Tuning a nanobody against glutathione-specific gamma-glutamylcyclotransferase

The target is glutathione-specific gamma-glutamylcyclotransferase from Saccharospirillum.

Target sequence: MWVFGYGSLIWNPEMAVVEDGAASLAHYRREMCIKATVHRGSPEQPGLVLGIRYQAGGCCEGHAFRLDQAQLQPSLHRLIERELVTDCYVPLWLPIDLSDGRSVSALTMVVNESHPQFVQPDLDDKVEMIRHAVGGRGSSRDYLLNIARHLSENDIRDAEIESLVVRLQSQRNHRHVFE

Starting nanobody, numbered sequentially rather than by an antibody scheme: EVQLVESGGGLVQAGDSLRLSCTASGRIFGKNAFAWFRQAPGKEREFVSVIARVIGYTDYADSVRGRFSISADSAKNTVYLQMNSLKPEDTAVYYCAVTGSSSLRDLRKQSKDLHWGQGTQVTVSS

Folding the sequences together gives this model.
């Protein structure tokens, strides 16, 4: 059984893994599109967390993990408790391409676009949400910067994550003139 | 809307086996997590077992672990509960429930977003 990681699973899988490597998922993109009102934001000042969405012609670079069959049920339990406690994500079996040339079917957690927490702010609004939101597990800013650091350490380039980091690290902010 | 129909209940003796079925119809797209619950006379409805069909994850209440087995046939949109080594305390109405694609927590908490079947009676005599 293979699992595809595009976020924190890449550096902290918390599963019994027997094989892993760089992988890509065709027709999906990484996006900050889940409104956070508890851990990385509040109802008054919501933040954003990461997901992937279908995008024809797109590509999401990540990491694939082959689970140890002897420890499969404990590993799946941890994955459910980590990723599927809310219904912000939907588990799907998707074809992924491993860096060694194999194509495998991998369990992948995809955004539930019917969920009320699914949001698509423009880039300026994303930056404002991420800049200001703080929740029980820290700031939305620190969440994004930690993602960007780990993606870079794994040689993964992502246009949305890089654009958001550049905007956050500048002192300029794209705000509405008439606020 | 989703419709759930349980079947396979009946009267059996302690130590016997019984297999319950729950067949889903209607709008079942995205309905990934199926659960069995039971309600004995004078008691609250309690969790028995869950299956997350896409992942293949299963879990059980401690009172049935090792005796009951949950499985699914996705081609038939049917979930099964194999009940072995039945005891008189297993006597209850057994309900199937389903929720949205990924919320095992809602199933365990019996939240308002669950879709319920009508139930099937299981009676275990000593």

Every structure and binding outcome here comes from computation rather than experiment.

The first variant is Y57Q+S101L+R105Y, spanning the nanobody's CDR2 and CDR3 loops. The starting design, our baseline, cannot be placed reliably on the target, so the old residues have no known partners. Benchmarked against it, the variant ranks lower for predicted binding. Its placement is also uncertain, and no single mutation can be blamed.

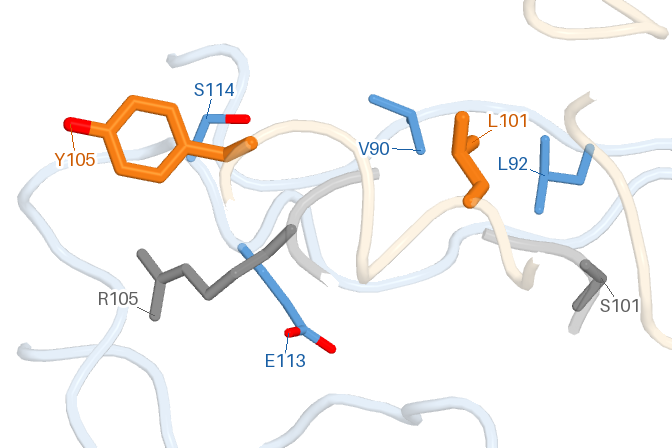
S101L and R105Y near target V90, L92, E113 and S114, with the old binder overlaid on the new pose; in close-ups, old side chains are gray, new ones orange and target residues blue. In every panel, a dashed line is a polar contact in that particular model; the text counts only contacts that most of the models share.

Y57S reduces a large CDR2 aromatic, whose contacts are unknown, to a small hydroxyl side chain. Applied to the baseline, it is predicted to disfavor binding. The ring may offer useful surface, but there is no dependable pose to show this.

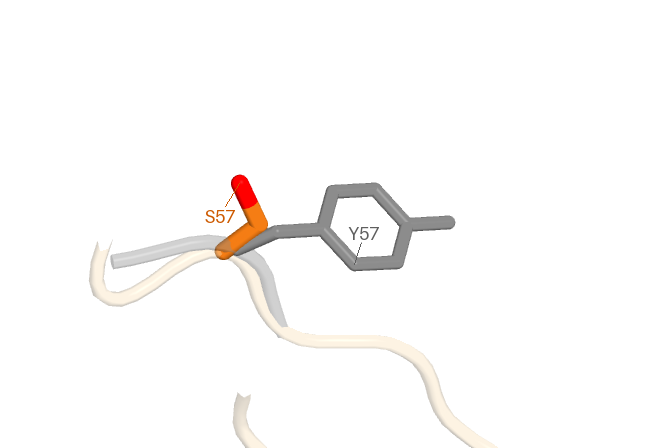
Y57S, with the old binder overlaid on the new pose and no target residue close enough to draw.

Y57Q, now alone, replaces the same tyrosine with a flexible amide. The change hurts predicted binding. The pose remains unresolved, though serine and glutamine together suggest that a polar group cannot substitute for the ring.

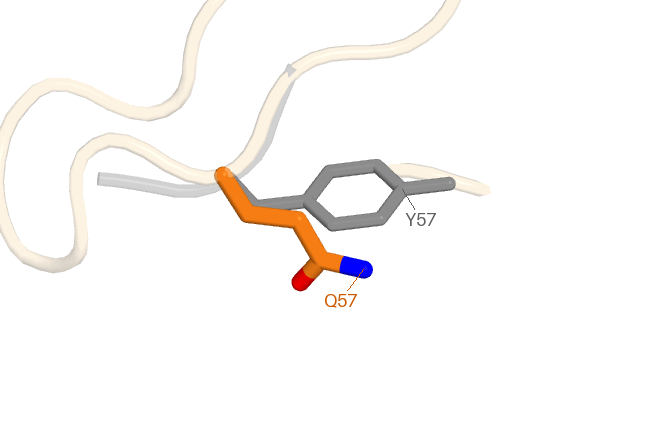
Y57Q, with the old binder overlaid on the new pose and no target residue within drawing range.

S101Q lengthens a CDR3 serine that has no established partner. Against the baseline, this variant ranks lower for computed binding. Neither design docks convincingly, so contacts offer no explanation.

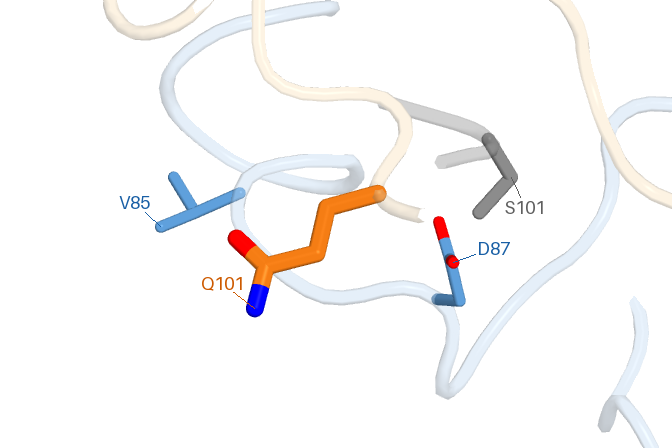
S101Q near target V85 and D87, with the old binder overlaid on the new pose.

Y57W exchanges the CDR2 tyrosine, its partners still unknown, for a larger aromatic. The mutation is roughly binding-neutral in the prediction, and the baseline stays. Placement is still doubtful, but tryptophan is tolerated where serine and glutamine are not, which suggests that position 57 prefers a ring.

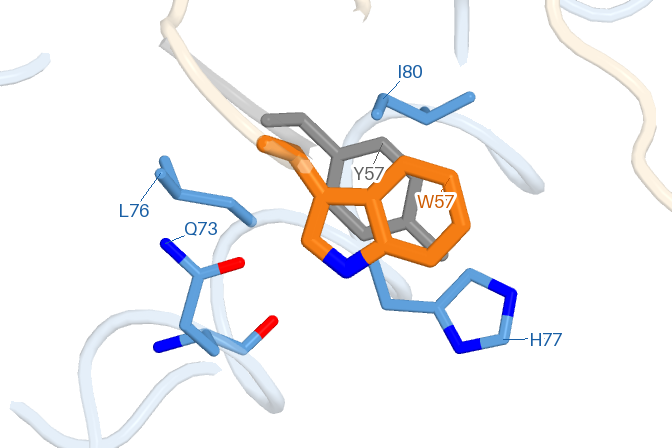
Y57W beside target Q73, L76, H77 and I80.

V54N+Y57F+T58I alters three CDR2 residues, none with a trustworthy contact. The combined change is predicted to hurt binding. With no settled pose and no mutation tested alone, the loss cannot be traced to any one of them.

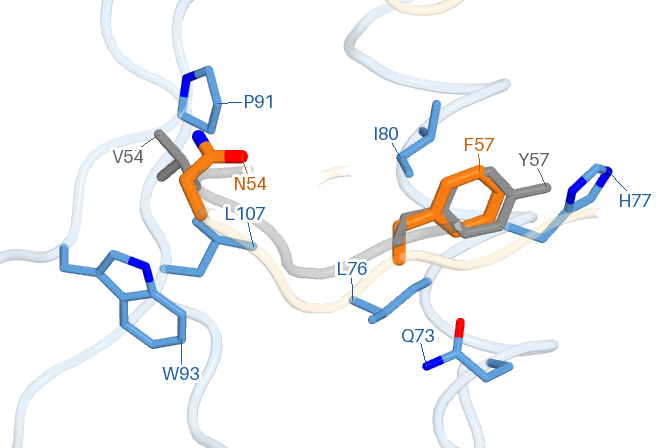
Y57F and V54N with target Q73, L76, H77, I80, P91, W93 and L107.

S103N puts an amide in place of a CDR3 serine with no known partner. Benchmarked against the baseline, the variant ranks higher for predicted binding and becomes the new baseline. The nanobody now takes a credible pose, with N103 resting against target V85. Asparagine may fill the space beside this target loop better than serine while staying compatible with water.

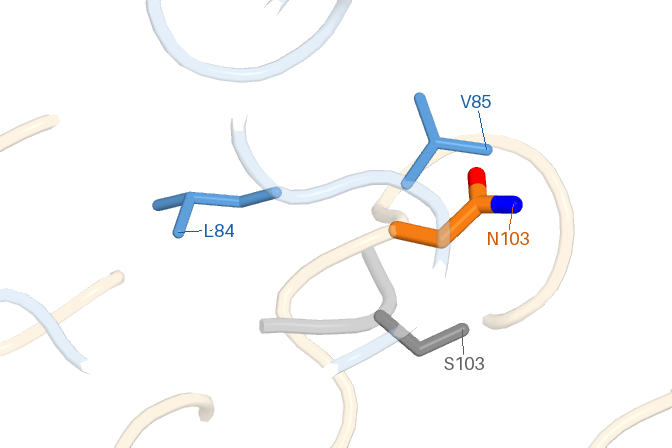
S103N beside target L84 and V85, with the old binder overlaid on the new pose.

S102L changes the neighboring serine, which lies against target L84 and hydrogen-bonds through its backbone to target D87. Applied to the baseline, it favors binding in the model and is carried forward. L102 keeps the L84 contact, although the backbone bond disappears. Burying one leucine against another probably repays that loss.

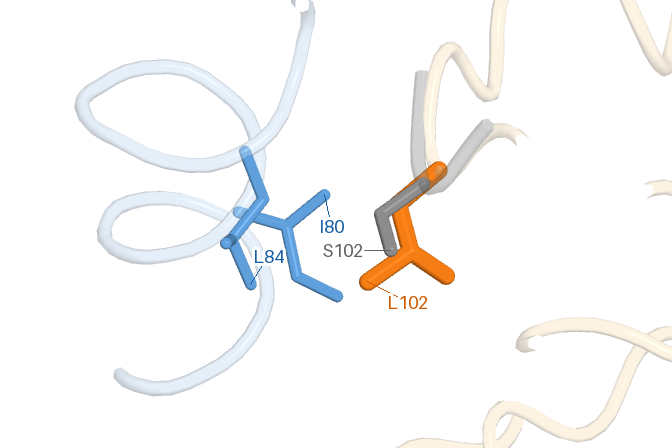
S102L beside target I80 and L84.

N103F places a phenyl ring where the nanobody's asparagine meets target V85. The change hurts predicted binding severely, and the pose becomes unreliable. A hydrophobic neighbor does not guarantee room for a large hydrophobe: the ring may crowd the target loop, or the amide may be needed to shape CDR3.

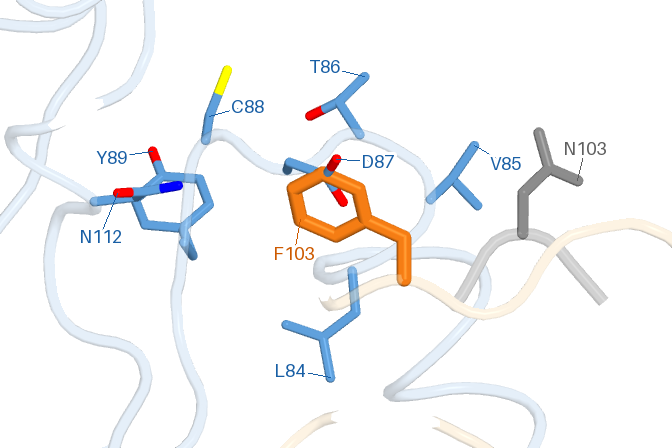
N103F near target L84, V85, T86 and D87, with the variant overlaid on the earlier pose.

L104G removes a CDR3 side chain that leans on target I80. Compared with the baseline, the variant ranks far lower for predicted binding and no longer docks convincingly. Glycine takes away hydrophobic surface and makes the backbone more flexible, and either effect could unseat the loop.

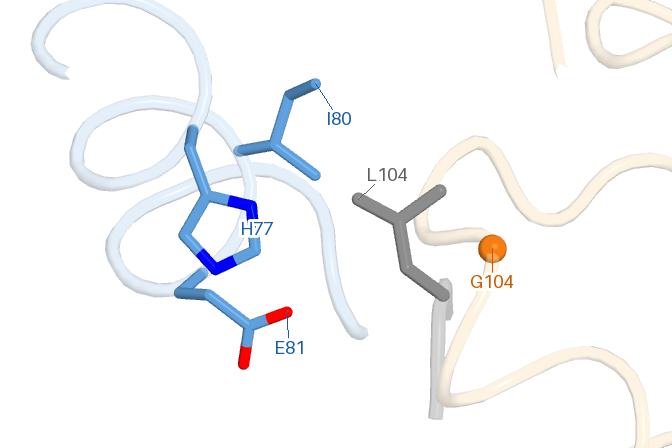
L104G near target H77, I80 and E81, with the variant overlaid on the earlier pose.

A52I enlarges a CDR2 alanine that makes no consistent contact with the target. The mutation is predicted to favor binding and joins the baseline. I52 reaches target I80, while the nanobody's V54 loses its contact with target P91. The likely gain is fuller burial of I80, a helix residue now approached by one more nonpolar side chain.

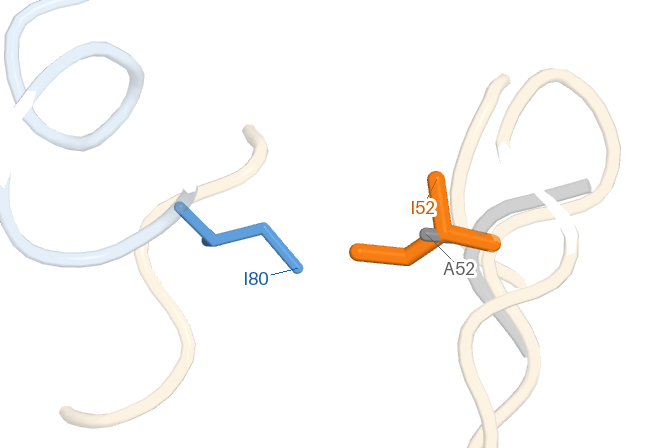
A52I beside target I80.

G56N+S101V+L104P changes a glycine whose backbone hydrogen-bonds to target Q73, a serine that grazes target D87, and the leucine on target I80. The change greatly hurts modelled binding, and the placement is no longer dependable. Losing L104 is a plausible cause, given the glycine result. However, proline also constrains the backbone, and asparagine may not suit the shape G56 adopts, so the effects cannot be separated.

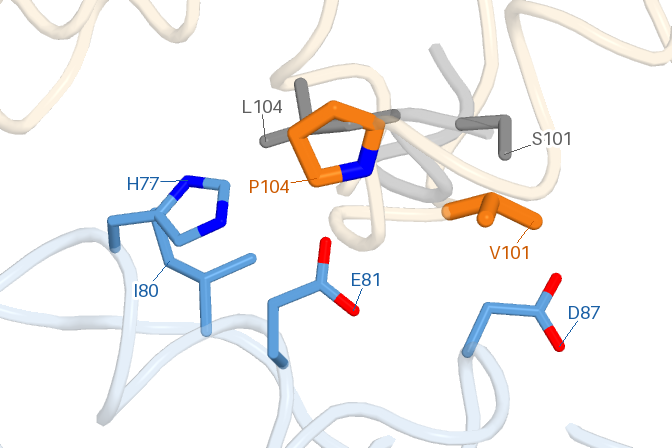
L104P and S101V with target H77, I80, E81 and D87.

I55L moves the branch point of a CDR2 side chain nestled among target I80, P91 and L107. Benchmarked against the baseline, the variant ranks about equally for predicted binding and is not kept. Leucine touches the same residues, so this hydrophobic patch appears to accept either shape.

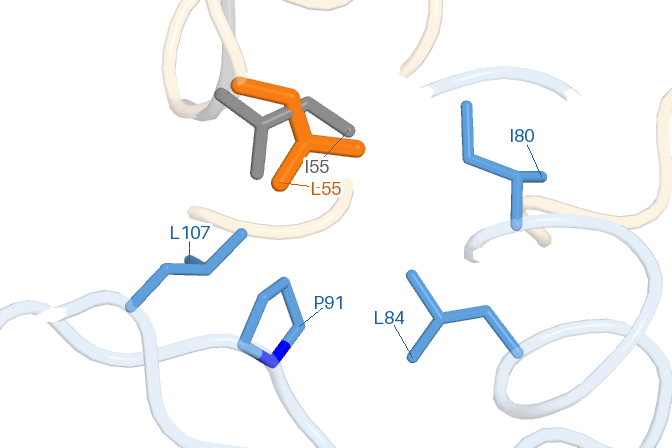
I55L among target I80, L84, P91 and L107.

R53P+V54N+Y57F changes another CDR2 trio. R53 has no steady partner, V54 makes a backbone hydrogen bond to target W93, and Y57 lies across target L76, H77 and I80, hydrogen-bonding to H77. Applied to the baseline, the set favors predicted binding, and all three mutations are carried forward.

N54 keeps the W93 bond and adds a hydrogen bond to the backbone of target P91. F57 covers the same helix residues without bonding to H77, and P53 still has no steady partner. The amide may secure the target strand while proline stiffens CDR2, but credit belongs to the group. V54N and Y57F also appeared in a lower-ranked variant, with a different third mutation and a different baseline, so context may matter.

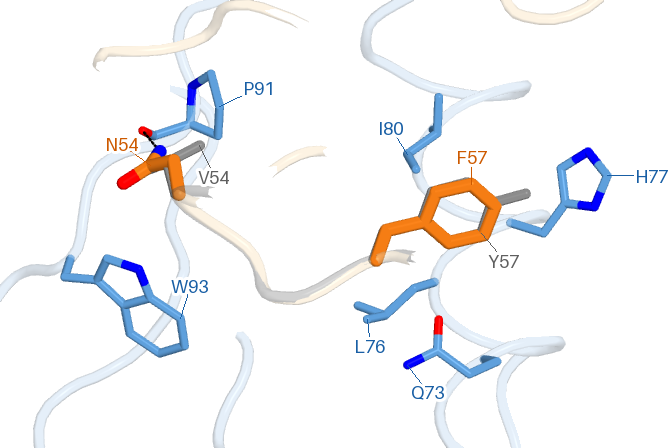
Y57F and V54N with target Q73, L76, H77, I80, P91 and W93.

D106R reverses the charge of a CDR3 residue with no lasting target contact. The change is about neutral for predicted binding and is not adopted. R106 finds no partner either. The nanobody's S101 and the backbone of its L102 gain hydrogen bonds to target D87, yet these bring no clear benefit, perhaps because exposed polar groups bond with water nearly as well.

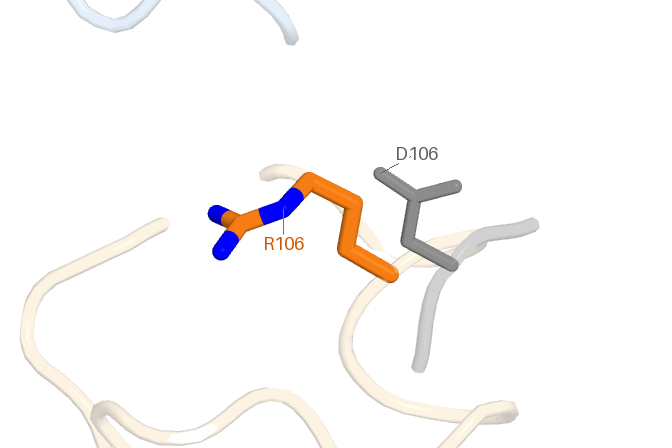
D106R, with no target residue close enough to draw.

I55L returns on the updated baseline, where the isoleucine still meets target I80, P91 and L107. The variant ranks about equally for computed binding, so I55 stays. Leucine preserves those contacts, although the nanobody's I52 slips off target I80. Both tests suggest that hydrophobic bulk matters more here than exact branching.

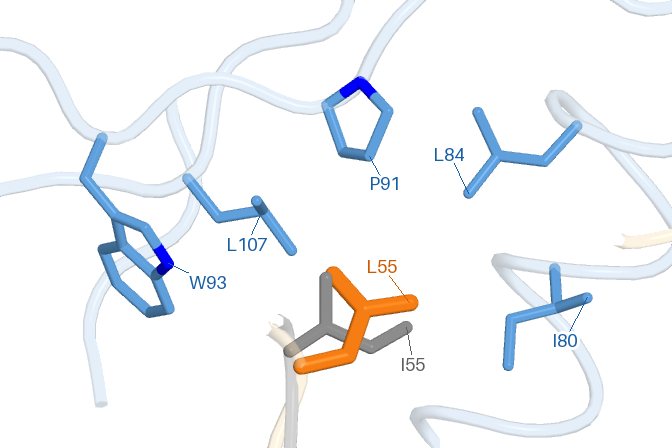
I55L among target I80, L84, P91, W93 and L107.

K31R changes a CDR1 lysine that forms a salt bridge with target D87 and rests on target P91. Applied to the baseline, it is roughly binding-neutral in the model and is left out. R31 loses the salt bridge but lies against target V90 as well as P91. The added surface may offset the missing charge pair.

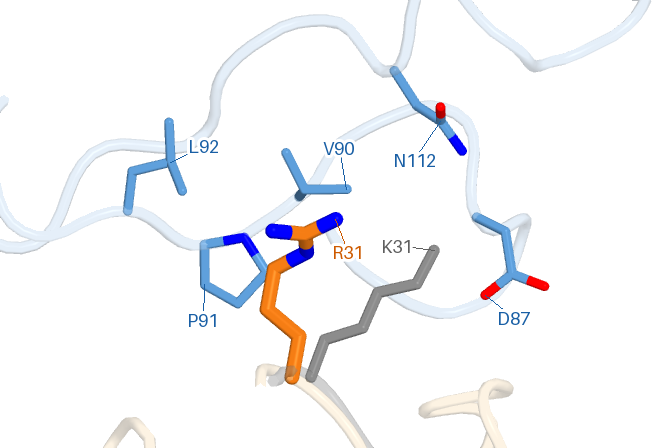
K31R near target D87, V90, P91, L92 and N112.

T58R puts a long, charged side chain on a CDR2 residue whose backbone hydrogen-bonds to target Q73. The change is about neutral for predicted binding, and threonine is retained. R58 makes the same bond, which probably explains the tolerance, since a main-chain interaction can survive a change of side chain.

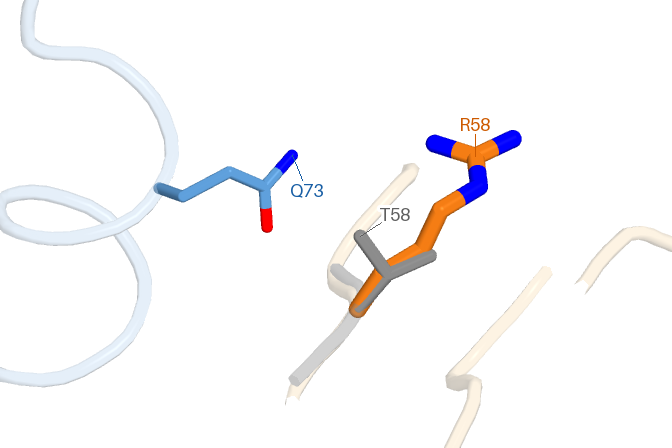
T58R beside target Q73.

The best design overall carries A52I+R53P+V54N+Y57F+S102L+S103N. It ranks far above the starting nanobody for predicted binding, and its modelled interface is well defined.

Final sequence: EVQLVESGGGLVQAGDSLRLSCTASGRIFGKNAFAWFRQAPGKEREFVSVIIPNIGFTDYADSVRGRFSISADSAKNTVYLQMNSLKPEDTAVYYCAVTGSLNLRDLRKQSKDLHWGQGTQVTVSS

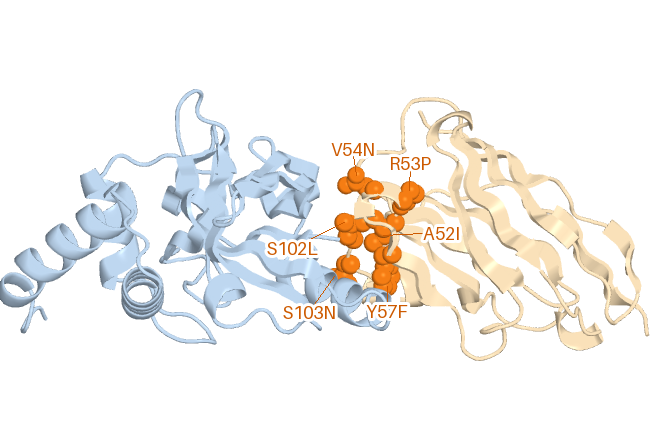
The final complex, with the target pale blue, the nanobody pale orange and the side chains that differ from the start shown as orange spheres.

The predictions favor a binder that surrounds target I80 with hydrophobic side chains, supplied here by nanobody I52, I55, F57 and L104. Position 55 also reaches target P91 and L107 and accepts isoleucine or leucine. Position 57 appears to want an aromatic ring across target L76 and H77. On the adjoining target loop, the models favor leucine at nanobody position 102 against L84, and a modest amide at 103 against V85.

Polar contacts frame this core. Nanobody N54 hydrogen-bonds to the target strand at P91 and W93, while the backbones of G56 and T58 engage target Q73. Nanobody K31 pairs with target D87, though that bridge seems replaceable, and nanobody R105 pairs with target E81, a bridge never tested alone. Arginine at nanobody position 31, 58 or 106 brings no clear predicted gain.

The predictions argue most strongly against removing the nanobody's leucine at 104 or putting phenylalanine at 103. They also disfavor serine or glutamine at 57 and glutamine at 101, although that evidence comes from designs whose placement is uncertain.